# Editing a minibinder against a Nocardia HEAT repeat protein

The surface this binder covered was mostly helical, with exposed aromatic side chains set among acidic and basic ones. It belonged to a HEAT repeat domain-containing protein from Nocardia, and the 77-residue minibinder met it with two helices.

Target sequence, possibly one domain of the protein: MERNRIREGLNSREWEVRCTAARALGTLLPDREALSDLTALLHDEDTAVQQESAESLSRHGGRAGLAIVLTELGRRAEDSDADYIAYRLRDLQIFEQVPIPCTAREMKAELTVEARAGLDQLEDLFDVDFTA

Starting binder: DDEIEEEERKLRERAEYFIRRLMERFERFLERLAEDSGDGEEFSRLIEKYTPYFLPEIGRFMFKMDERIRRRFERDR

A model of the two together, with the target as the first chain:
């Protein structure tokens, strides 16, 4: 089964296989189990896997997916590895017109304290429209 | 020494993965610009507009990867 193959990939020792699984989970969104799996992959030990999860959540997870990524960034304010996630989000906006800053501003009042902190970090790095 | 070399290799592999993914995204972007541009002068202007995002980003990431290696050495001294 396609879902069983993806789950098998999530447990792989090989980071490249887990990256492939993270991308495949994005194609299943808004599926609730896929959302949960992608949220866990933001905590993967490998920064490449974290990047692919953040891309899937931001590209295909709607407002909920973006809020999850922003929360992760806010929780990891002192962790320079989180910059891998931040730059992936910038690339999506700049090169593929995924409307991340616009979406984040539209839901700003609904963001938790941690997600708001994540948005502040992105604006610190890239300015409000990711053009810095 | 072997542990430090292994950590450096892992960090380099991730930087190479990041750069590869960025280059793939940039190539698709350039192809779209070429298809959408009305003439070569407009295409060149758009390239000039977006080039500043590309090279500094790579340099910033490579510096961050080097910083992680340096911090590893300091902890292991």
């Amino acid at each position: 089964m396609e879902r069983n193959r993806i789950r098998e990939g999530l447990n792989s020792r090989e980071w490249e296989v887990r990256c492939t699984a993270a991308r495949a989970l994005g194609t299943l969104l808004p599926d609730r189990e896929a959302l949960s799996d992608l949220t866990a992959l933001l905590h993967d030990e490998d920064t490449a896997v974290q990047q692919e999860s953040a891309e899937s959540l931001s590209r295909h997870g709607g407002r909920a997916g973006l809020a999850i990524v922003l929360t992760e960034l806010g929780r990891r304010a002192e962790d320079s590895d989180a910059d891998y996630i931040a730059y992936r989000l910038r690339d999506l906006q700049i090169f593929e017109q995924v409307p991340i800053p616009c979406t984040a501003r539209e839901m700003k009042a609904e963001l938790t304290v941690e997600a708001r902190a994540g948005l502040d970090q992105l604006e610190d790095l890239f300015d409000v429209d990711f053009t810095a | 020494d072997d542990e430090i070399e292994e950590e450096e290799r892992k960090l380099r592999e991730r930087a190479e993965y990041f750069i590869r993914r960025l280059m793939e995204r940039f190539e698709r972007f350039l192809e779209r610009l070429a298809e959408d541009s009305g003439d070569g002068e407009e295409f060149s202007r758009l390239i000039e507009k977006y080039t500043p995002y590309f090279l500094p980003e790579i340099g910033r990431f490579m510096f961050k990867m080097d910083e992680r290696i340096r911090r590893r050495f300091e902890r292991d001294r």

The binder's first helix ran from the target's W15 to F95, while the second lay along the target's stretch from S80 to I94. Every complex described here was modelled, so structures and binding outcomes alike are predictions rather than measurements. Each round made one edit to the incumbent, the best design so far.

## Round 1: R14Q

The binder's R14, on the first helix, lay against the target's W15 and formed a salt bridge with D46. Replacing it with glutamine left predicted affinity about the same. Q14 still touched the target's W15, reached A48 and hydrogen-bonded to D46, while the binder's K10 picked up a salt bridge to that aspartate. These substitutes may have covered for the missing charge. R14 stayed.

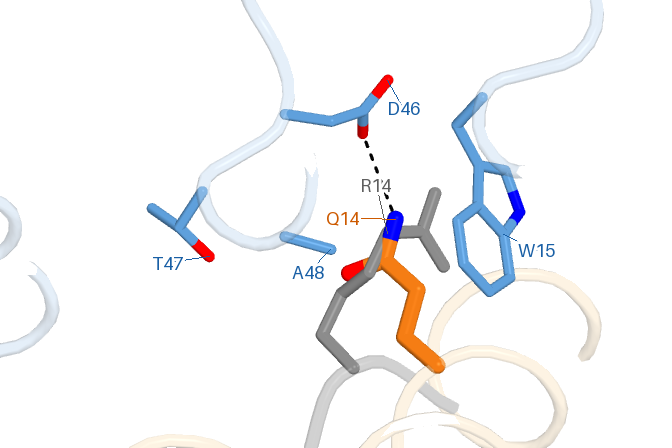
R14Q near the target's W15, D46 and A48, with the old side chain gray, the new one orange and target residues blue. Only one of the repeated predictions is pictured each time, with dashes for its possible hydrogen bonds; the text counts only contacts that most of the models share.

## Round 2: Y17M

One turn along, the binder's Y17 rested on the target's W15, C19, A48 and E52, with hydrogen bonds to R23 and E52. Methionine here brought a large predicted loss and was dropped. The variant had no reliable modelled pose, but methionine lacks both ring and hydroxyl, so it probably could not combine packing and hydrogen bonding as tyrosine did.

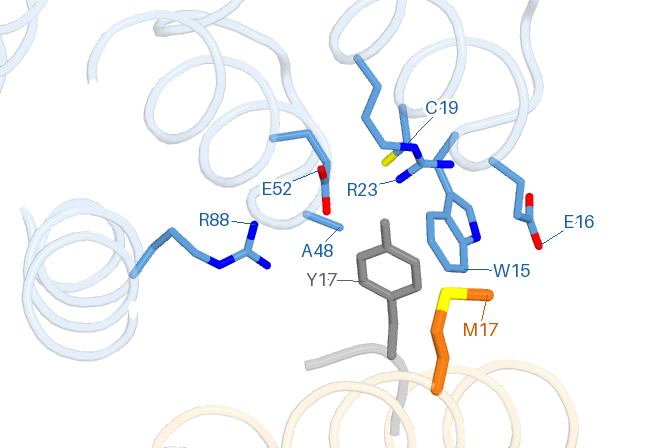
Y17M among the target's W15, C19, R23, A48 and E52.

## Round 3: F29A

The binder's F29, late in the first helix, packed against the target's F95. Trimming it to alanine made no clear predicted difference, and the incumbent stood. A29 still touched the target's F95, which the binder's L22 and F26 also contacted, so the full ring seemed dispensable.

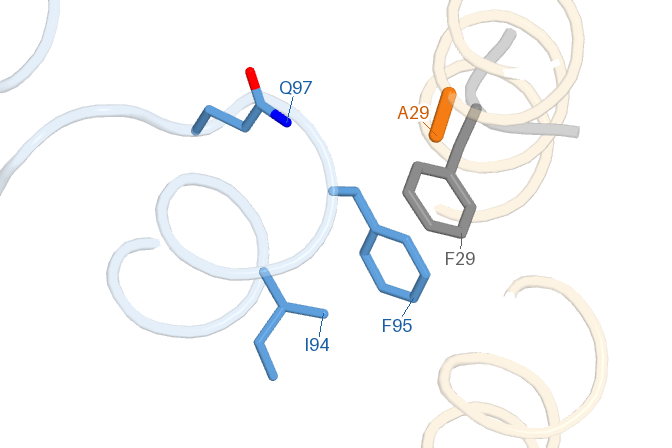
F29A beside the target's I94, F95 and Q97.

## Round 4: R14F

This edit put phenylalanine in place of the binder arginine that contacted the target's W15 and D46. It was expected to reduce affinity and was discarded. No dependable pose emerged. Since glutamine had been tolerated, the likely problem was offering D46 a ring that could supply neither a salt bridge nor a hydrogen bond.

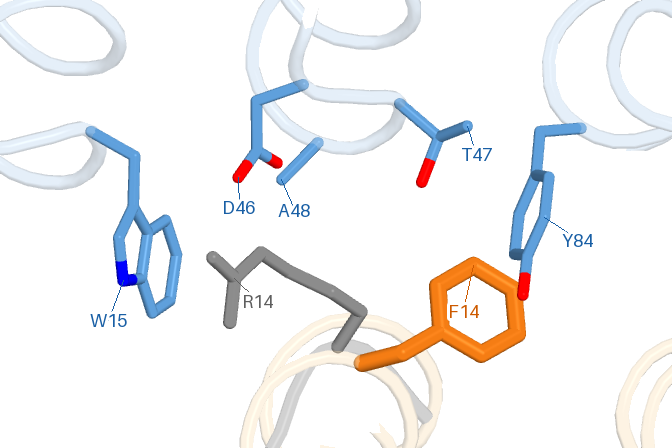
R14F laid onto the earlier design's pose, near the target's W15, D46 and A48.

## Round 5: L22Y

Midway along the first helix, the binder's L22 sat against the target's F95. Changing it to tyrosine gave a predicted loss, so leucine remained. The variant's placement was too uncertain to read contacts from, though a longer side chain with a polar tip may have fitted this hydrophobic spot poorly.

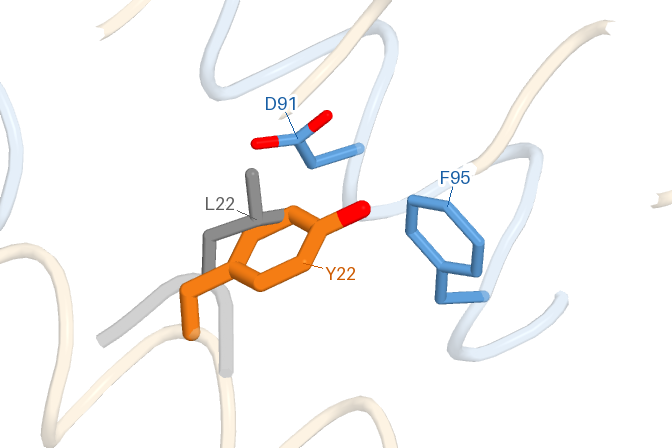
L22Y with the target's D91 and F95.

## Round 6: F18S

The binder's F18, also on the first helix, only grazed the target's Q51 and D91. With serine there, predicted affinity held roughly steady. S18 hydrogen-bonded to the target's Q51, perhaps trading one modest contact for another. The edit was not kept.

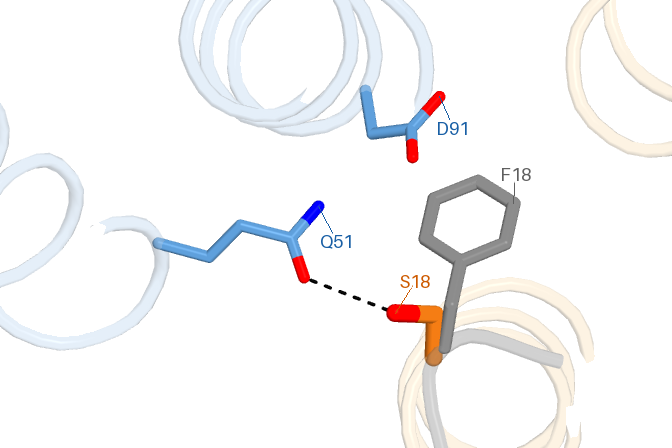
F18S near the target's Q51 and D91.

## Round 7: R60F

On the second helix, the binder's R60 leaned on the target's Y87 and hydrogen-bonded to it. Swapping in phenylalanine was expected to enhance affinity, and this design became the incumbent.

F60 packed against the target's D83, Y84 and Y87. The binder's F18 also settled onto the target's A48 and Y84, while binder K64 exchanged its salt bridge to target D83 for a hydrogen bond to S80. The two target tyrosines probably suited a flat, nonpolar partner better than a flexible, charged one.

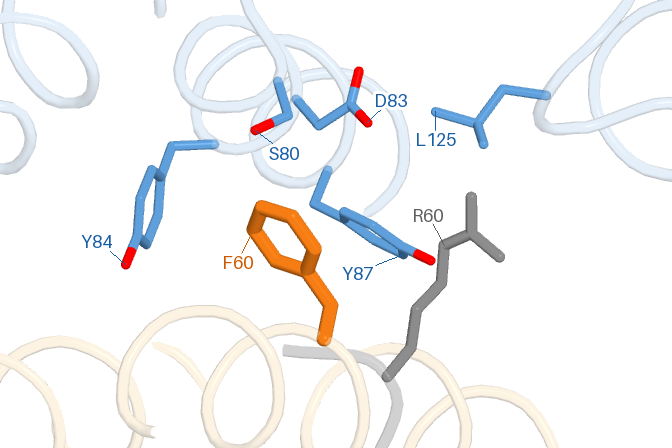
R60F alongside the target's D83, Y84 and Y87.

## Round 8: P56D

The binder's P56, a turn earlier, made only glancing contact with the target's Y87. Aspartate in its place produced a large predicted gain and joined F60 in the incumbent.

D56 hydrogen-bonded to the target's Y87 and formed a salt bridge with R90. Elsewhere, binder R25 gained a salt bridge to target D91. A short acidic side chain plausibly complemented the tyrosine and arginine, and removing a proline from within the helix may also have helped.

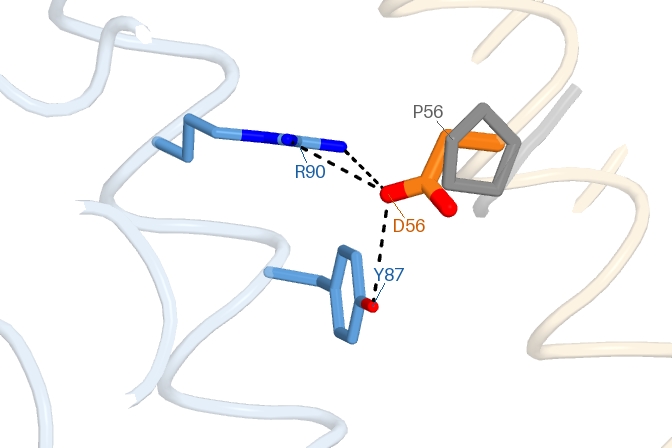
P56D facing the target's Y87 and R90.

## Round 9: E13K

Back on the first helix, the binder's E13 just brushed the target's W15. Reversing its charge with lysine was predicted to be about neutral. K13 formed a salt bridge with the target's E16, but binder F18 lost contact with target T47 and A48, possibly cancelling any benefit. E13 was retained.

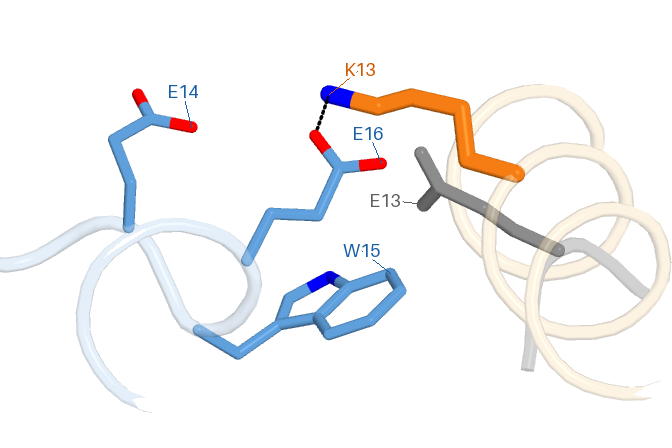
E13K near the target's E14, W15 and E16.

## Round 10: F61R

The binder's F61, on the second helix, packed against the target's Y84. Substituting arginine was expected to reduce affinity, leaving the incumbent in place. R61 hydrogen-bonded to the target's Q51 but gave up the Y84 contact and brought positive charge close to R88. Lost packing and repulsion probably outweighed the new bond.

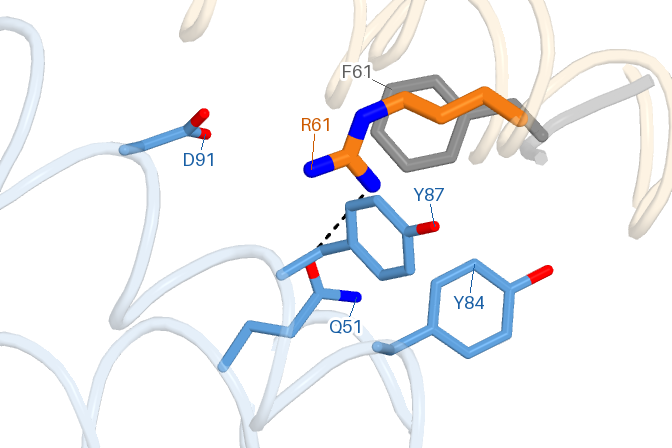
F61R among the target's Q51, Y84, Y87 and D91.

## Round 11: Y53M

The binder's Y53, on the second helix, touched the target's R90, I94, F95 and T131. It hydrogen-bonded to T131's backbone and, through its own backbone, to R90. Methionine yielded neither a clear predicted gain nor a loss, and was not adopted. M53 kept the backbone bond and the packing on the target's I94 and T131, suggesting that a sizeable nonpolar side chain was enough.

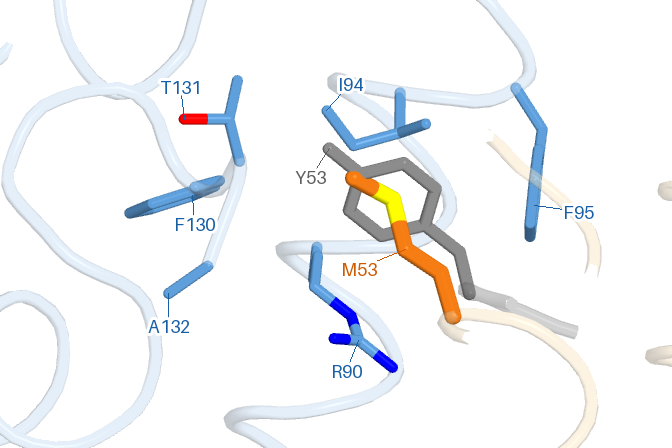
Y53M beside the target's R90, I94, F95 and T131.

## Round 12: Y50I

A turn earlier, the binder's Y50 rested on the target's I94. The change to isoleucine came out as a predicted loss and was set aside. I50 contacted the target's F95 and F130 instead, and the salt bridge from binder R25 to target D91 disappeared. The shorter, branched side chain may have shifted how the helices sat.

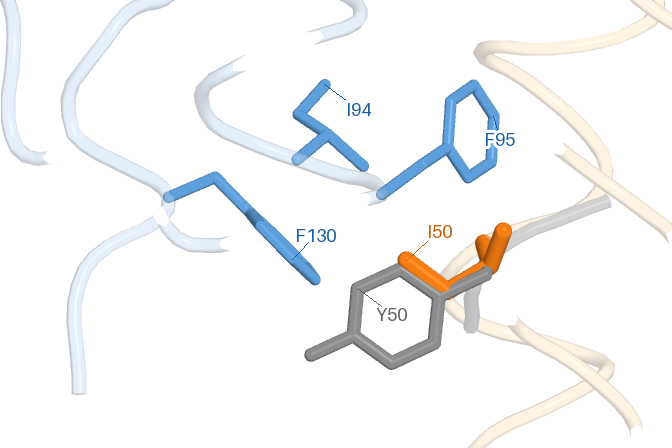
Y50I with the target's I94, F95 and F130.

## Round 13: R75K

Near the end of the second helix, the binder's R75 had no lasting contact with the target. Lysine left predicted affinity essentially unchanged. K75 made no steady contact either, consistent with a conservative swap away from the interface. The incumbent carried on.

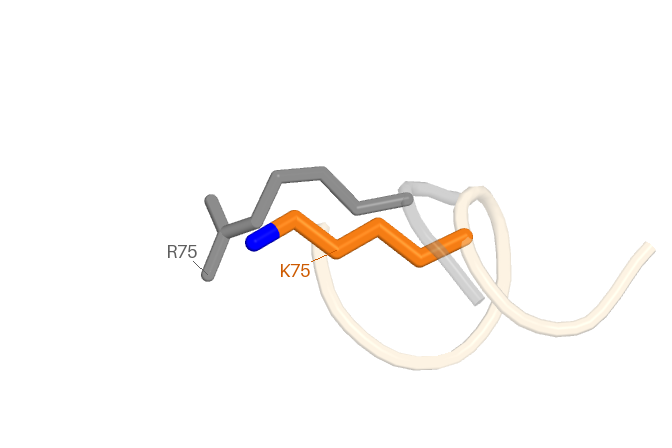
R75K, with no target residue close enough to be drawn.

## Round 14: Y53E

Here glutamate replaced the binder tyrosine that lay across the target's R90, I94, F95 and T131. The result was a predicted loss, so Y53 stayed. E53 formed a salt bridge with the target's R90 and still touched I94, but lost the T131 contact and backbone bond to R90 that methionine had preserved. Nonpolar coverage seemed more valuable here than another charge pair.

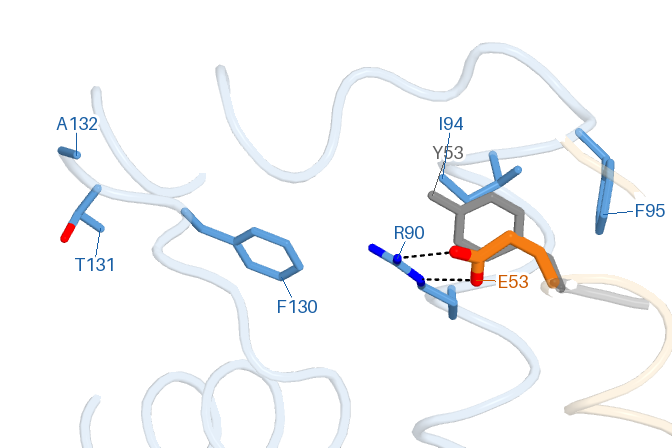
Y53E near the target's R90, I94, F95 and T131.

## Round 15: E57I

The binder's E57, on the second helix, packed on the target's Y87 while sitting near the like-charged D91. Isoleucine was expected to leave affinity much as it was, and was not carried forward. I57 removed that repulsion and packed on the target's D91, but binder D56 lost its bonds to target Y87 and R90. The effects may have balanced, though the result also cautioned against crediting those bonds alone for the earlier P56D gain.

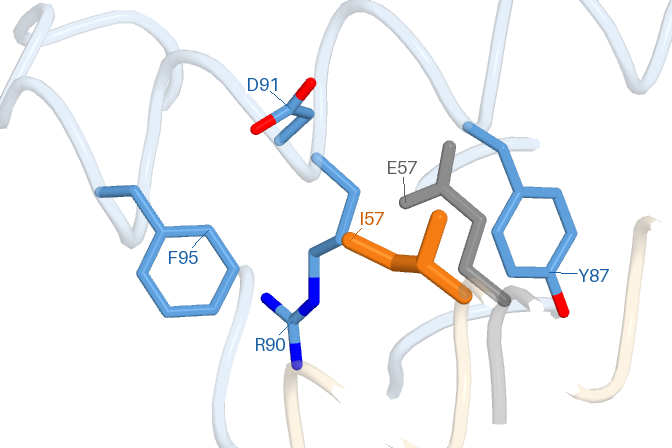
E57I among the target's Y87, R90, D91 and F95.

## Round 16: R68K

Farther along the second helix, the binder's R68 formed a salt bridge with the target's D81. Exchanging it for lysine was expected to enhance affinity, and the edit entered the incumbent. K68 made the same salt bridge, so the contacts did not explain the gain.

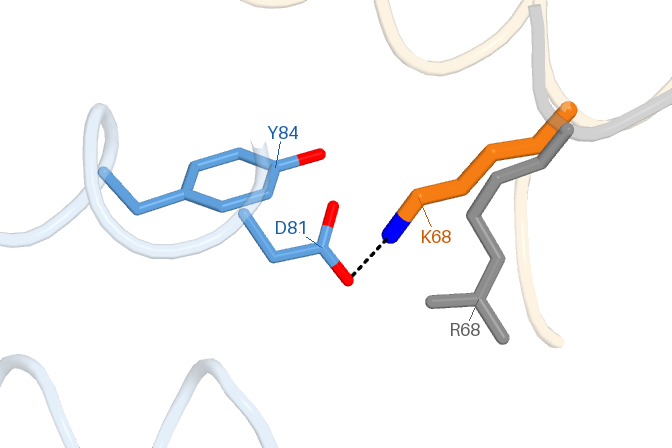
R68K beside the target's D81 and Y84.

## What this target wants from a binder

The best design combined R60F, P56D and R68K, all on the second helix. It had a confidently modelled interface and a large predicted gain over the start.

Final binder: DDEIEEEERKLRERAEYFIRRLMERFERFLERLAEDSGDGEEFSRLIEKYTPYFLDEIGFFMFKMDEKIRRRFERDR

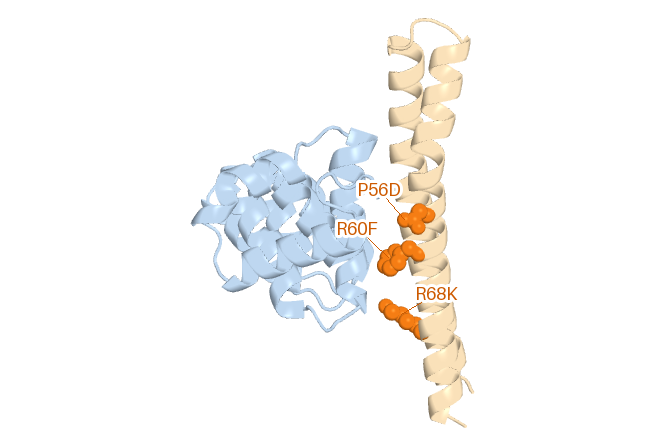
The final complex, with the target pale blue, the binder pale orange and side chains that differ from the start as orange spheres.

On the binder's first helix, the predictions favored tyrosine at 17 against the target's W15, R23 and E52, leucine at 22 against F95, and a hydrogen-bond donor at 14 for D46. Binder R21 and R25 paired with the target's acidic residues but were never varied.

On the second helix, they favored phenylalanines at 60 and 61 for the target's Y84 and Y87, aspartate at 56 facing Y87 and R90, and lysine at 68 near D81. Around the target's I94, they favored tyrosine at binder position 50 and tyrosine or methionine at 53. Binder positions 13, 18, 29, 57 and 75 tolerated the one substitution each received.

The predictions argued against phenylalanine at binder position 14, methionine at 17, tyrosine at 22 and isoleucine at 50. They also disfavored putting charges in place of the rings at 53 and 61, even when the new side chain found a polar partner.